# Mutations at the interface of an antibody Fv with NP_4416A

The binder, an antibody Fv, covered a largely helical surface of the DNA-binding protein NP_4416A from Halobacteria, where aliphatic side chains lay among acidic and basic ones. All structures and outcomes described here were computational predictions, and none was tested experimentally.

Target sequence: MSGEPTDEDLEELRKKKMEQLKEQGGEGQSEAAEAQRQQAEAQKKAILRKTLTDGARKRLNTVQMSKPQFGEKVEQQIVALAQSGRIQGKIDEEKMKELLQEMKPDSQSFDIKRR

Starting binder: VH: EVQLQESGPSLVKPSQTLSLTCSVTGDSLVLSRRSWIRKFPGNKLEYMGYINPQGQTGYHPSLKSRISITRDTSKNQYYLQLNSVTTEDTATYYCASGLLKVWGAGTTVTVSS VL: DIVLTQSPATLSVTPGDSVSLSCRASQSVSNYLHWYQQKSHESPRLLIKYASTSESGIPSRFSGSGSGTDFTLSINSVETEDFGMYFCQQSYTRLWTFGGGTKLEIK

Predicted starting complex, target first:
């Protein structure tokens, strides 16, 4: 007769609870989805480090600080192109400046400014 | 080192279609705006149009009904097609990239019957 | 469409002279105005980007100034290799445009 469960007993109970949540749907799938998002974010960062020079990354980060939605759109496009094998070599700072100018959102268009 | 080279016919008859190819080496085709420019015999430059990194195109209004710019990323090439040419289309045609820093050597096309 | 008007159309000078070439835009292009040189039988060469920034390898005698609608390319002490055509180009709108050009020729 034991008064308290061991550390191994507590860990086993936690594992069984986690597996039960996964099998019962929603809550367990929500935790698994968060783990996938974290892995996808790490993969995105690894792709960007391989694809951008330090100067290009700094320039993109500066844009992200002032225009986070635009910066995320540019990031996603670069990642998609890299994953499809369409990028040869690294994107340097000058290329990044040109790319940022080319990809500016139309939300800065005359329609917005005139109203 | 980025290099661009135009290729295509030097003589085209009126009413035919002019087709040119720009071959790009040393750069990924989809990372820069890819442009077509021509120089007329009067030393006037005309920006004909572009295809951008996202695959969108834009064309000079006077050419819009007869110009097409396309690309093939697997060959690292982009193309100019100009339909229904006349003698007024006689020019030297250039491909250029980015903020027009890198240019091809140009190819002279004469439209003559 | 943005129209770029270059003046003068032709500028005749003696080597050693200093000159200014004008480019006027039909509406503001901010600093999105660039200058090119084209010599006979050559492709255009970018000289000045964003109104005043020299491209790498361009001689210091070339300089640019202006913003909005009025832009100037200056050449201090013209050399014999400088003769040819000069074009301005705007990148403010998605469809880019060139000016009509200025011919720099020997007097």
């Amino acid at each position: 007769m034991s008064g308290e469960p061991t550390d191994e007993d507590l860990e086993e109970l936690r594992k069984k609870k986690m597996e039960q949540l996964k099998e019962q749907g929603g809550e367990g799938q929500s935790e698994a989805a968060e783990a996938q998002r974290q892995q996808a974010e790490a993969q995105k960062k690894a792709i960007l480090r391989k694809t951008l020079t330090d100067g290009a990354r700094k320039r993109l980060n500066t844009v992200q600080m002032s225009k986070p939605q635009f910066g995320e759109k540019v990031e996603q496009q670069i990642v998609a192109l890299a994953q499809s094998g369409r990028i040869q070599g690294k994107i340097d700072e000058e290329k990044m400046k040109e790319l940022l100018q080319e990809m500016k959102p139309d939300s800065q268009s005359f329609d917005i400014k005139r109203r | 080192e980025v290099q661009l080279q135009e290729s295509g016919p030097s003589l085209v008859k009126p009413s035919q279609t002019l087709s040119l190819t720009c071959s790009v080496t040393g750069d990924s085709l989809v990372l820069s705006r890819r442009s077509w420019i021509r120089k007329f015999p009067g030393n006037k430059l005309e920006y004909m149009g572009y295809i951008n990194p996202q695959g969108q195109t834009g064309y000079h209004p006077s050419l819009k009904s007869r110009i097409s710019i396309t690309r093939d990323t697997s060959k690292n090439q982009y193309y100019l097609q100009l339909n229904s040419v006349t003698t007024e289309d006689t020019a030297t045609y250039y491909c250029a990239s980015g903020l027009l820093k890198v240019w091809g050597a140009g190819t002279t096309v004469t439209v003559s019957s | 469409d943005i129209v770029l008007t270059q003046s003068p159309a032709t500028l005749s000078v003696t080597p050693g002279d200093s000159v200014s070439l004008s480019c006027r835009a039909s509406q503001s292009v901010s600093n999105y105005l660039h200058w090119y040189q084209q010599k006979s039988h050559e492709s255009p060469r970018l000289l000045i980007k964003y109104a005043s920034t020299s491209e790498s390898g361009i001689p210091s005698r070339f300089s640019g100034s202006g913003s909005g609608t009025d832009f100037t390319l200056s050449i201090n002490s013209v050399e014999t290799e400088d003769f040819g055509m000069y074009f301005c180009q705007q990148s403010y709108t998605r469809l880019w445009t060139f000016g009509g050009g200025t011919k720099l020729e020997i007097k």

Numbering is sequential along each chain. Binder residues are marked VH or VL, and unmarked residues belong to the target. Each trial modified the running best, initially the starting binder, and mutations were carried forward only where stated.

## VH contacts at E98 and E102

Trial 1 combined VH R33Y and VH G98Y. The arginine had packed against E102 and formed a salt bridge with it, while the glycine had grazed E98. With both mutations, the predicted affinity of the binder for the target fell sharply. The variant could not be placed reliably. Lost charge pairing or added bulk may have been responsible.

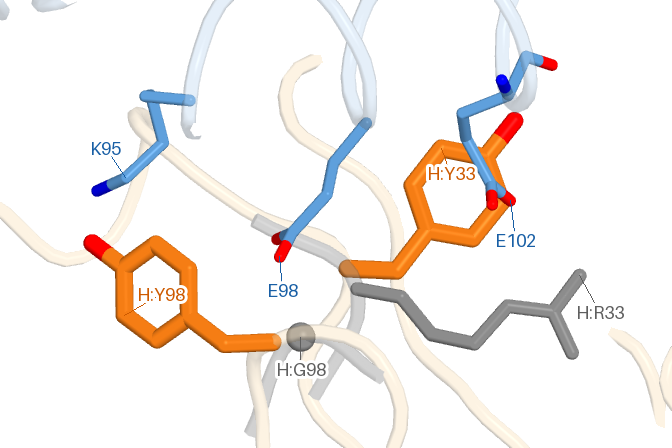
VH R33Y and VH G98Y overlaid on the earlier pose, with old side chains gray, new ones orange, and target K95, E98 and E102 blue. Dashes in these pictures mark polar contacts in a single prediction; the description keeps to bonds found in a majority of the models.

Trial 2 replaced the same partner of E102 through VH R33N alone. Introducing this mutation greatly decreased the binder's predicted affinity. No dependable binding mode emerged, probably because a short, neutral amide could not replace the salt bridge.

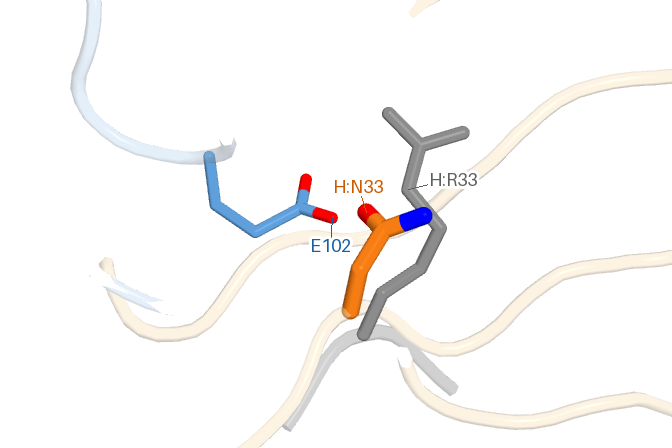
VH R33N beside target E102.

## The VL edge and the first two VH loops

Trial 3 made VL Q27F in CDR-L1, where the glutamine had only brushed F110. When assessed, the variant was predicted to perform like the running best. The ring lay against R114 and R115, while VH V30 lost contact with R86. Packing at the target's extreme C terminus apparently offered little net benefit.

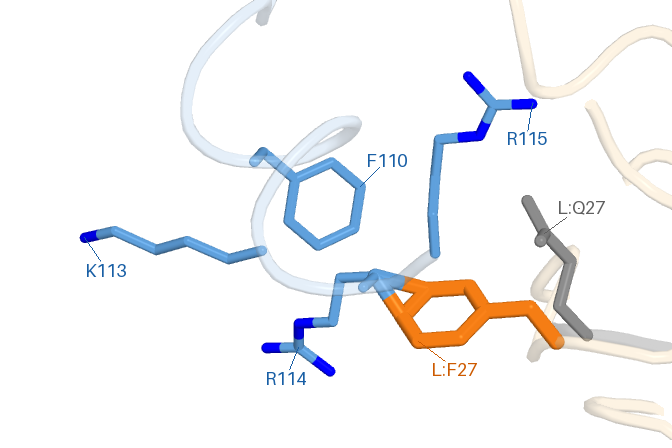
VL Q27F with target F110, K113, R114 and R115.

Trial 4 paired VH S28Y with VH Q54L. The serine had contacted I87 and Q88, hydrogen-bonding to the latter's backbone, and the glutamine had lightly touched Q77, E102 and M103. In this variant, modelled recognition of the target was intact. The tyrosine contacted R86 and I87 and bonded to the R86 backbone, and the leucine met M103. Lost packing of VH V30 on R86 and VH L31 on I91 may have offset these gains.

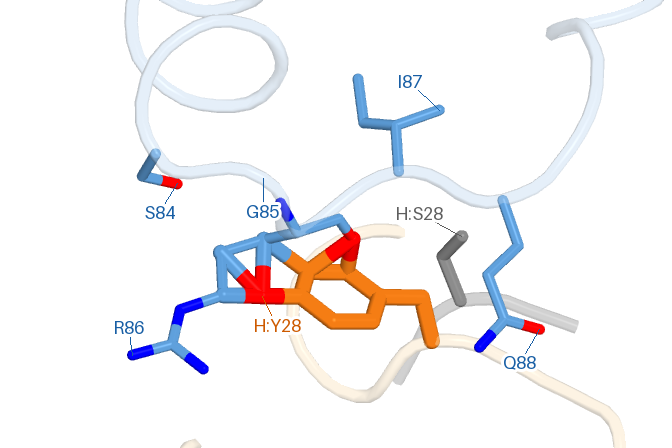
VH S28Y alongside target residues S84 to Q88.

Trial 5 combined VH L31F, VH S32G, VH N52H and VH G98P. The leucine had rested against I87, I91 and K95, and the serine had hydrogen-bonded to K95. The asparagine had contacted E102, and the glycine had skimmed E98. With these mutations, computed affinity dropped steeply. The binder's placement became uncertain, and no single mutation could be blamed.

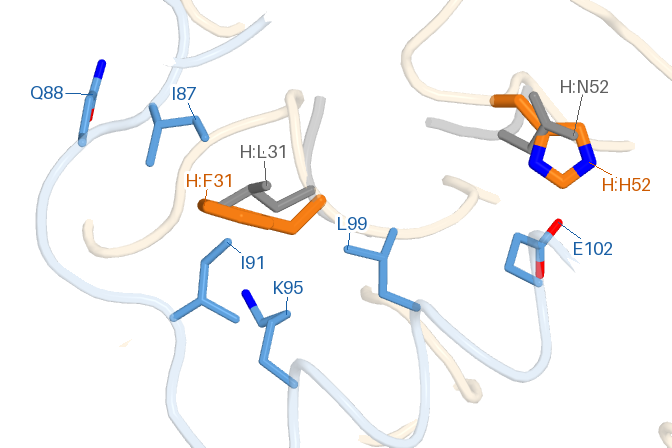
VH L31F and VH N52H overlaid on the earlier pose, with target I87, Q88, I91, K95, L99 and E102.

Trial 6 joined VH Q54N, in marginal contact with Q77, E102 and M103, to VL K49N, which replaced a framework lysine salt-bridged to E94. Introducing the pair decreased predicted affinity. New contacts could not be assigned with confidence. Removing the charge opposite E94 was a plausible cause, although it was not tested separately.

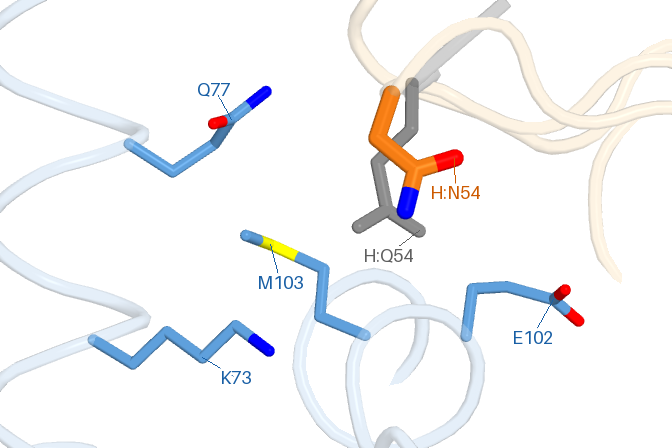
VH Q54N with target K73, Q77, E102 and M103.

Trial 7 tested only VH L31F and VH S32G, altering the packing against I87, I91 and K95 and the hydrogen bond to K95. The binder was predicted to underperform the running best. In a shifted pose, the phenylalanine reached L81, I91, K95 and L99, but the glycine made no stable contact. VH D27 lost its salt bridge to K95, and VH P53 left L99 and E102. The larger ring's packing seemingly did not repay these losses.

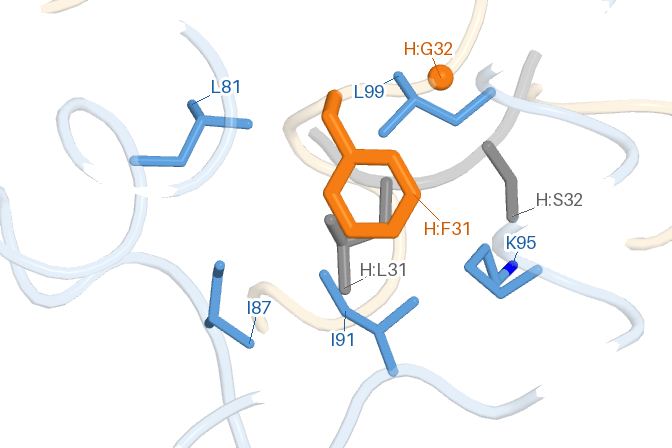
VH L31F and VH S32G with target L81, I87, I91, K95 and L99.

Trial 8 made VH R33K, exchanging the arginine paired with E102 for another cation. In this variant, predicted recognition was poorer. No reliable pose was found, suggesting that arginine's reach and flat, hydrogen-bonding guanidinium group mattered in addition to its charge.

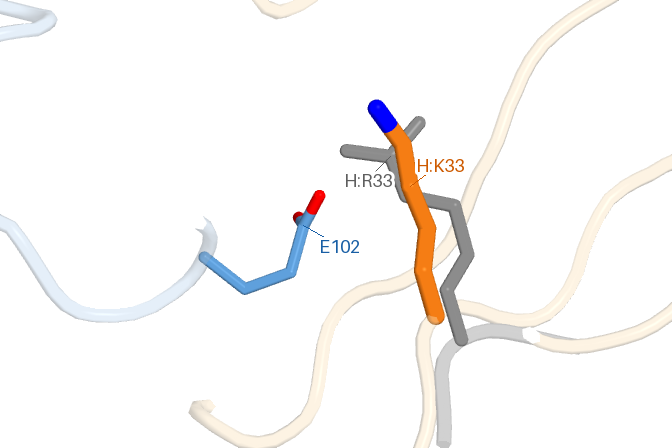
VH R33K beside target E102.

Trial 9 combined VH D27P and VH S28H, replacing a salt-bridge partner of K95 and the serine against I87 and Q88. With these mutations, expected affinity stayed about where it was. The pose moved, the proline grazed Q88, and the histidine kept the bond to the Q88 backbone. A new hydrogen bond from the VH T73 backbone to R86 may have helped balance the loss of the salt bridge and of a bond between VL Y50 and Q101.

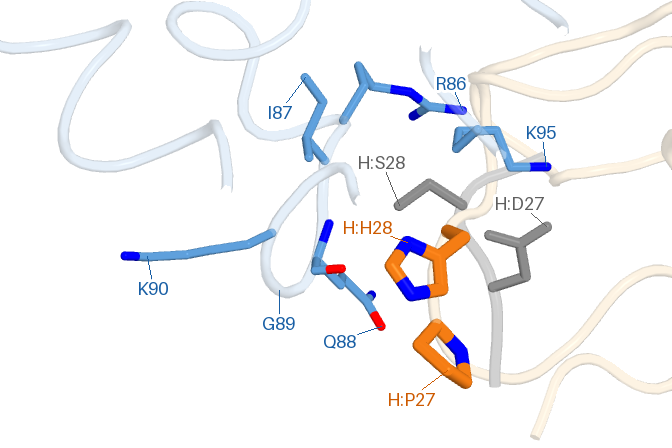
VH D27P and VH S28H with target R86 to K90 and K95.

## The VH loops along the target helices

Trial 10 paired VH V30G with VH L99Y. The valine had packed against L81 and R86, whereas the CDR-H3 leucine had scarcely reached E98. Introducing both increased predicted affinity, and the variant became the running best. The tyrosine lay against E98 and Q101, the backbones of VH G30 and VH P53 hydrogen-bonded to Q77, and VH L31 gained L81, although hydrogen bonds to Q88 and Q101 were lost. Glycine may have let CDR-H1 settle closer while tyrosine covered more helix, but their contributions were not separated.

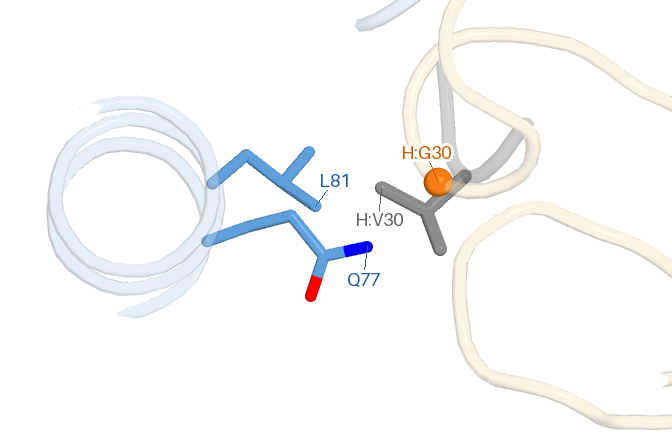
VH V30G with target Q77 and L81, the previous binder overlaid on the new pose.

Trial 11 made VH Q54L alone, at a glutamine that now rested on M103. When assessed, the binder was predicted to outperform the running best, which it replaced. The pose adjusted, with leucine against K73 and M103, VH N52 bonded to the E102 backbone, and VH Y99 touching E102. Leucine probably suited the methionine and the lysine's aliphatic stem. In trial 4, VH S28Y or the earlier background may have masked this benefit.

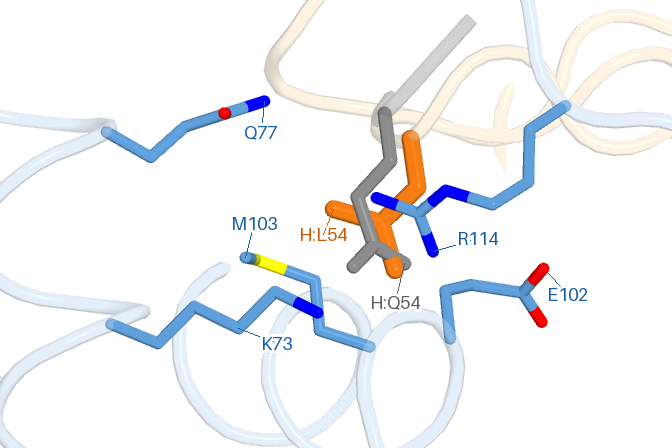
VH Q54L with target K73, Q77, E102, M103 and R114.

Trial 12 combined VH G30N and VH S32P, at residues hydrogen-bonded to Q77 and K95, respectively. In this variant, modelled recognition was far poorer. The binder shifted, leaving the asparagine without a lasting contact and the proline just touching E98. VH P53 also lost its bond to Q77. Both mutations restricted backbone freedom and may have distorted CDR-H1.

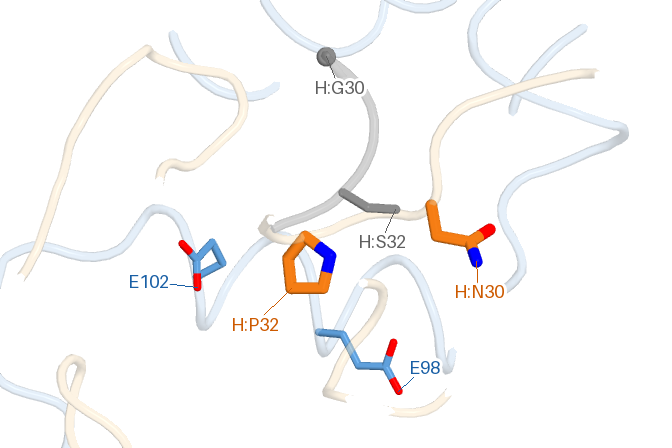
VH G30N and VH S32P with target E98 and E102, the previous binder overlaid on the new pose.

## The interface rim and adjoining loops

Trial 13 introduced VH R34Q, VH Q56K, VH K101R and VL Y32K. None of the replaced residues held a stable target contact in the running best, although VH K101 had paired with E94 in the starting binder. With these mutations, predicted affinity rose, and all were carried forward. In the shifted pose, VH R101 formed a salt bridge with E94 and the VH T73 backbone bonded to R86. The other new residues made no persistent contact. The restored bridge was a plausible contributor, but its effect was not isolated.

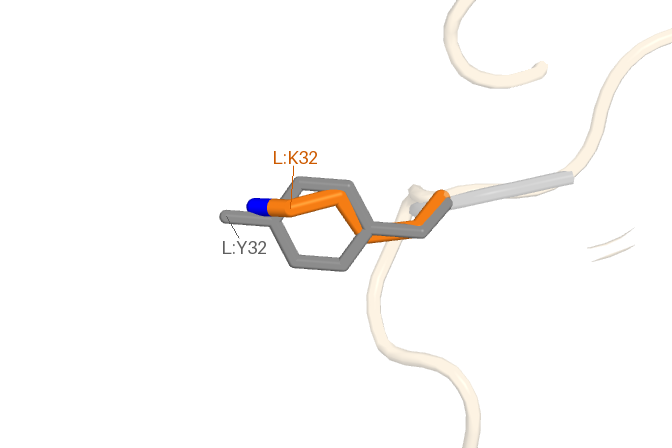
VL Y32K, the previous binder overlaid on the new pose, with no target residue near enough to draw.

Trial 14 made VH S28D, at a serine now only grazing L81 and R86. Introducing it left predicted affinity essentially unchanged. The aspartate packed against both and formed a salt bridge with R86, whose value may have been cancelled by the cost of desolvating the charges.

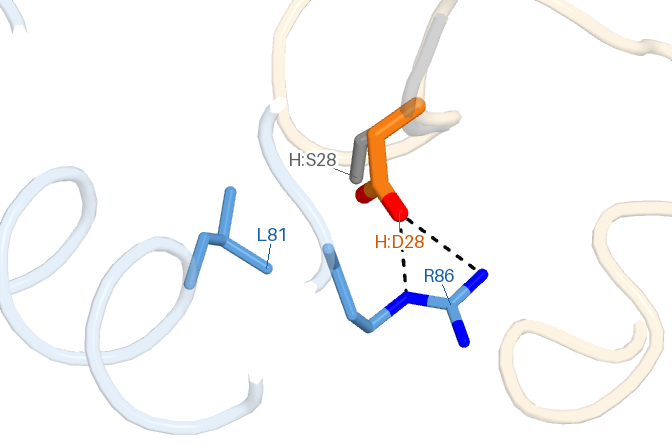
VH S28D with target L81 and R86.

Trial 15 paired VH S28I, at the same serine, with VH N52H, at the asparagine bonded to the E102 backbone. The binder was predicted to fall far short of the running best. The isoleucine contacted L81, R86 and I87, and the histidine kept the backbone bond while touching E102 and M103. The pose moved and VH L31 lost K95, but the contacts did not readily explain so large a decline.

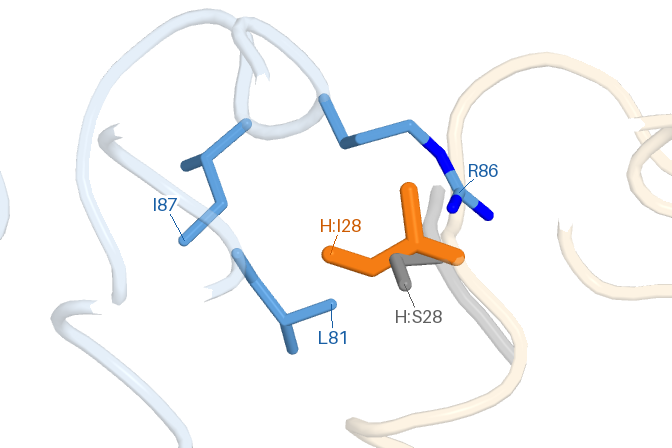
VH S28I with target L81, R86 and I87.

Trial 16 made VL R94N in CDR-L3, replacing an arginine hydrogen-bonded to the K104 backbone. In this variant, predicted recognition was intact, and the running best stood. The asparagine found no steady partner, suggesting that this bond contributed little.

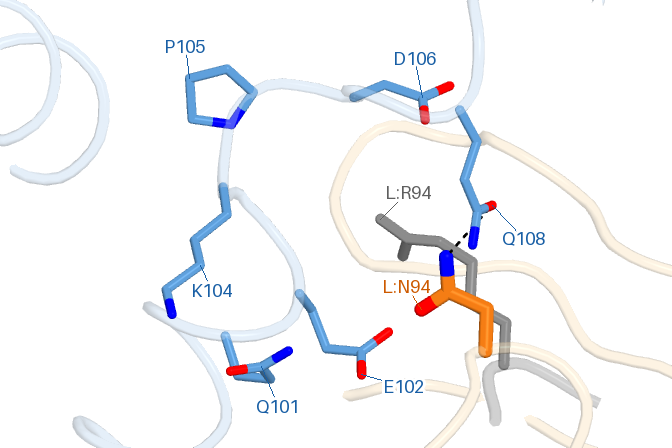
VL R94N with target Q101, E102, K104, P105, D106 and Q108.

## The interface as a whole

The best design came from trial 13 and was predicted to bind far better than the starting binder, with a confidently modelled interface. It carried V30G, R34Q, Q54L, Q56K, L99Y and K101R in VH, and Y32K in VL.

Final binder: VH: EVQLQESGPSLVKPSQTLSLTCSVTGDSLGLSRQSWIRKFPGNKLEYMGYINPLGKTGYHPSLKSRISITRDTSKNQYYLQLNSVTTEDTATYYCASGYLRVWGAGTTVTVSS VL: DIVLTQSPATLSVTPGDSVSLSCRASQSVSNKLHWYQQKSHESPRLLIKYASTSESGIPSRFSGSGSGTDFTLSINSVETEDFGMYFCQQSYTRLWTFGGGTKLEIK

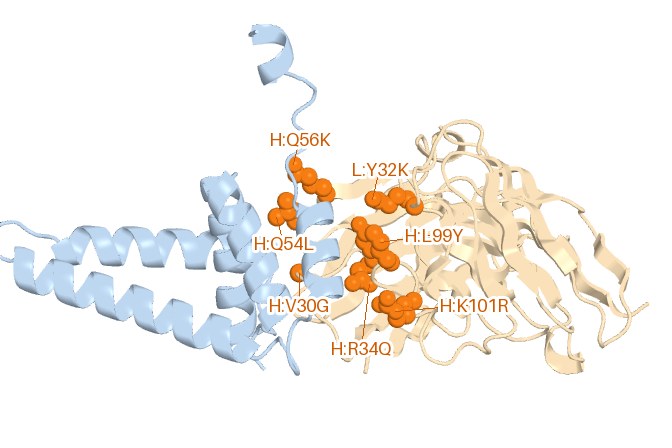
The final complex, with the target pale blue, the binder pale orange, and side chains differing from the start as orange spheres.

The predictions favored complementary charges around a hydrophobic patch. The clearest preference was for arginine at VH 33 opposite E102, where even lysine fell short. In the best model, VH R101 and VL K49 paired with E94, VH R71 paired with D7, and VH D27 and VH S32 held K95. Leucine suited both VH 31, against L81, I87 and I91, and VH 54, against M103. Glycine at VH 30, near Q77, was favored together with tyrosine at VH 99, over E98 and E102.

The predictions argued against replacing VH R33. Less certainly, because these mutations occurred only in combinations, they disfavored enlarging VH L31 or VH N52, replacing VH G30, VH S32 or VH G98, and neutralizing VL K49. Added contacts at VH 28 or VL 27 brought no predicted gain, so the favored designs were those that preserved the network around Q77, K95 and E102 and extended the packing beside it.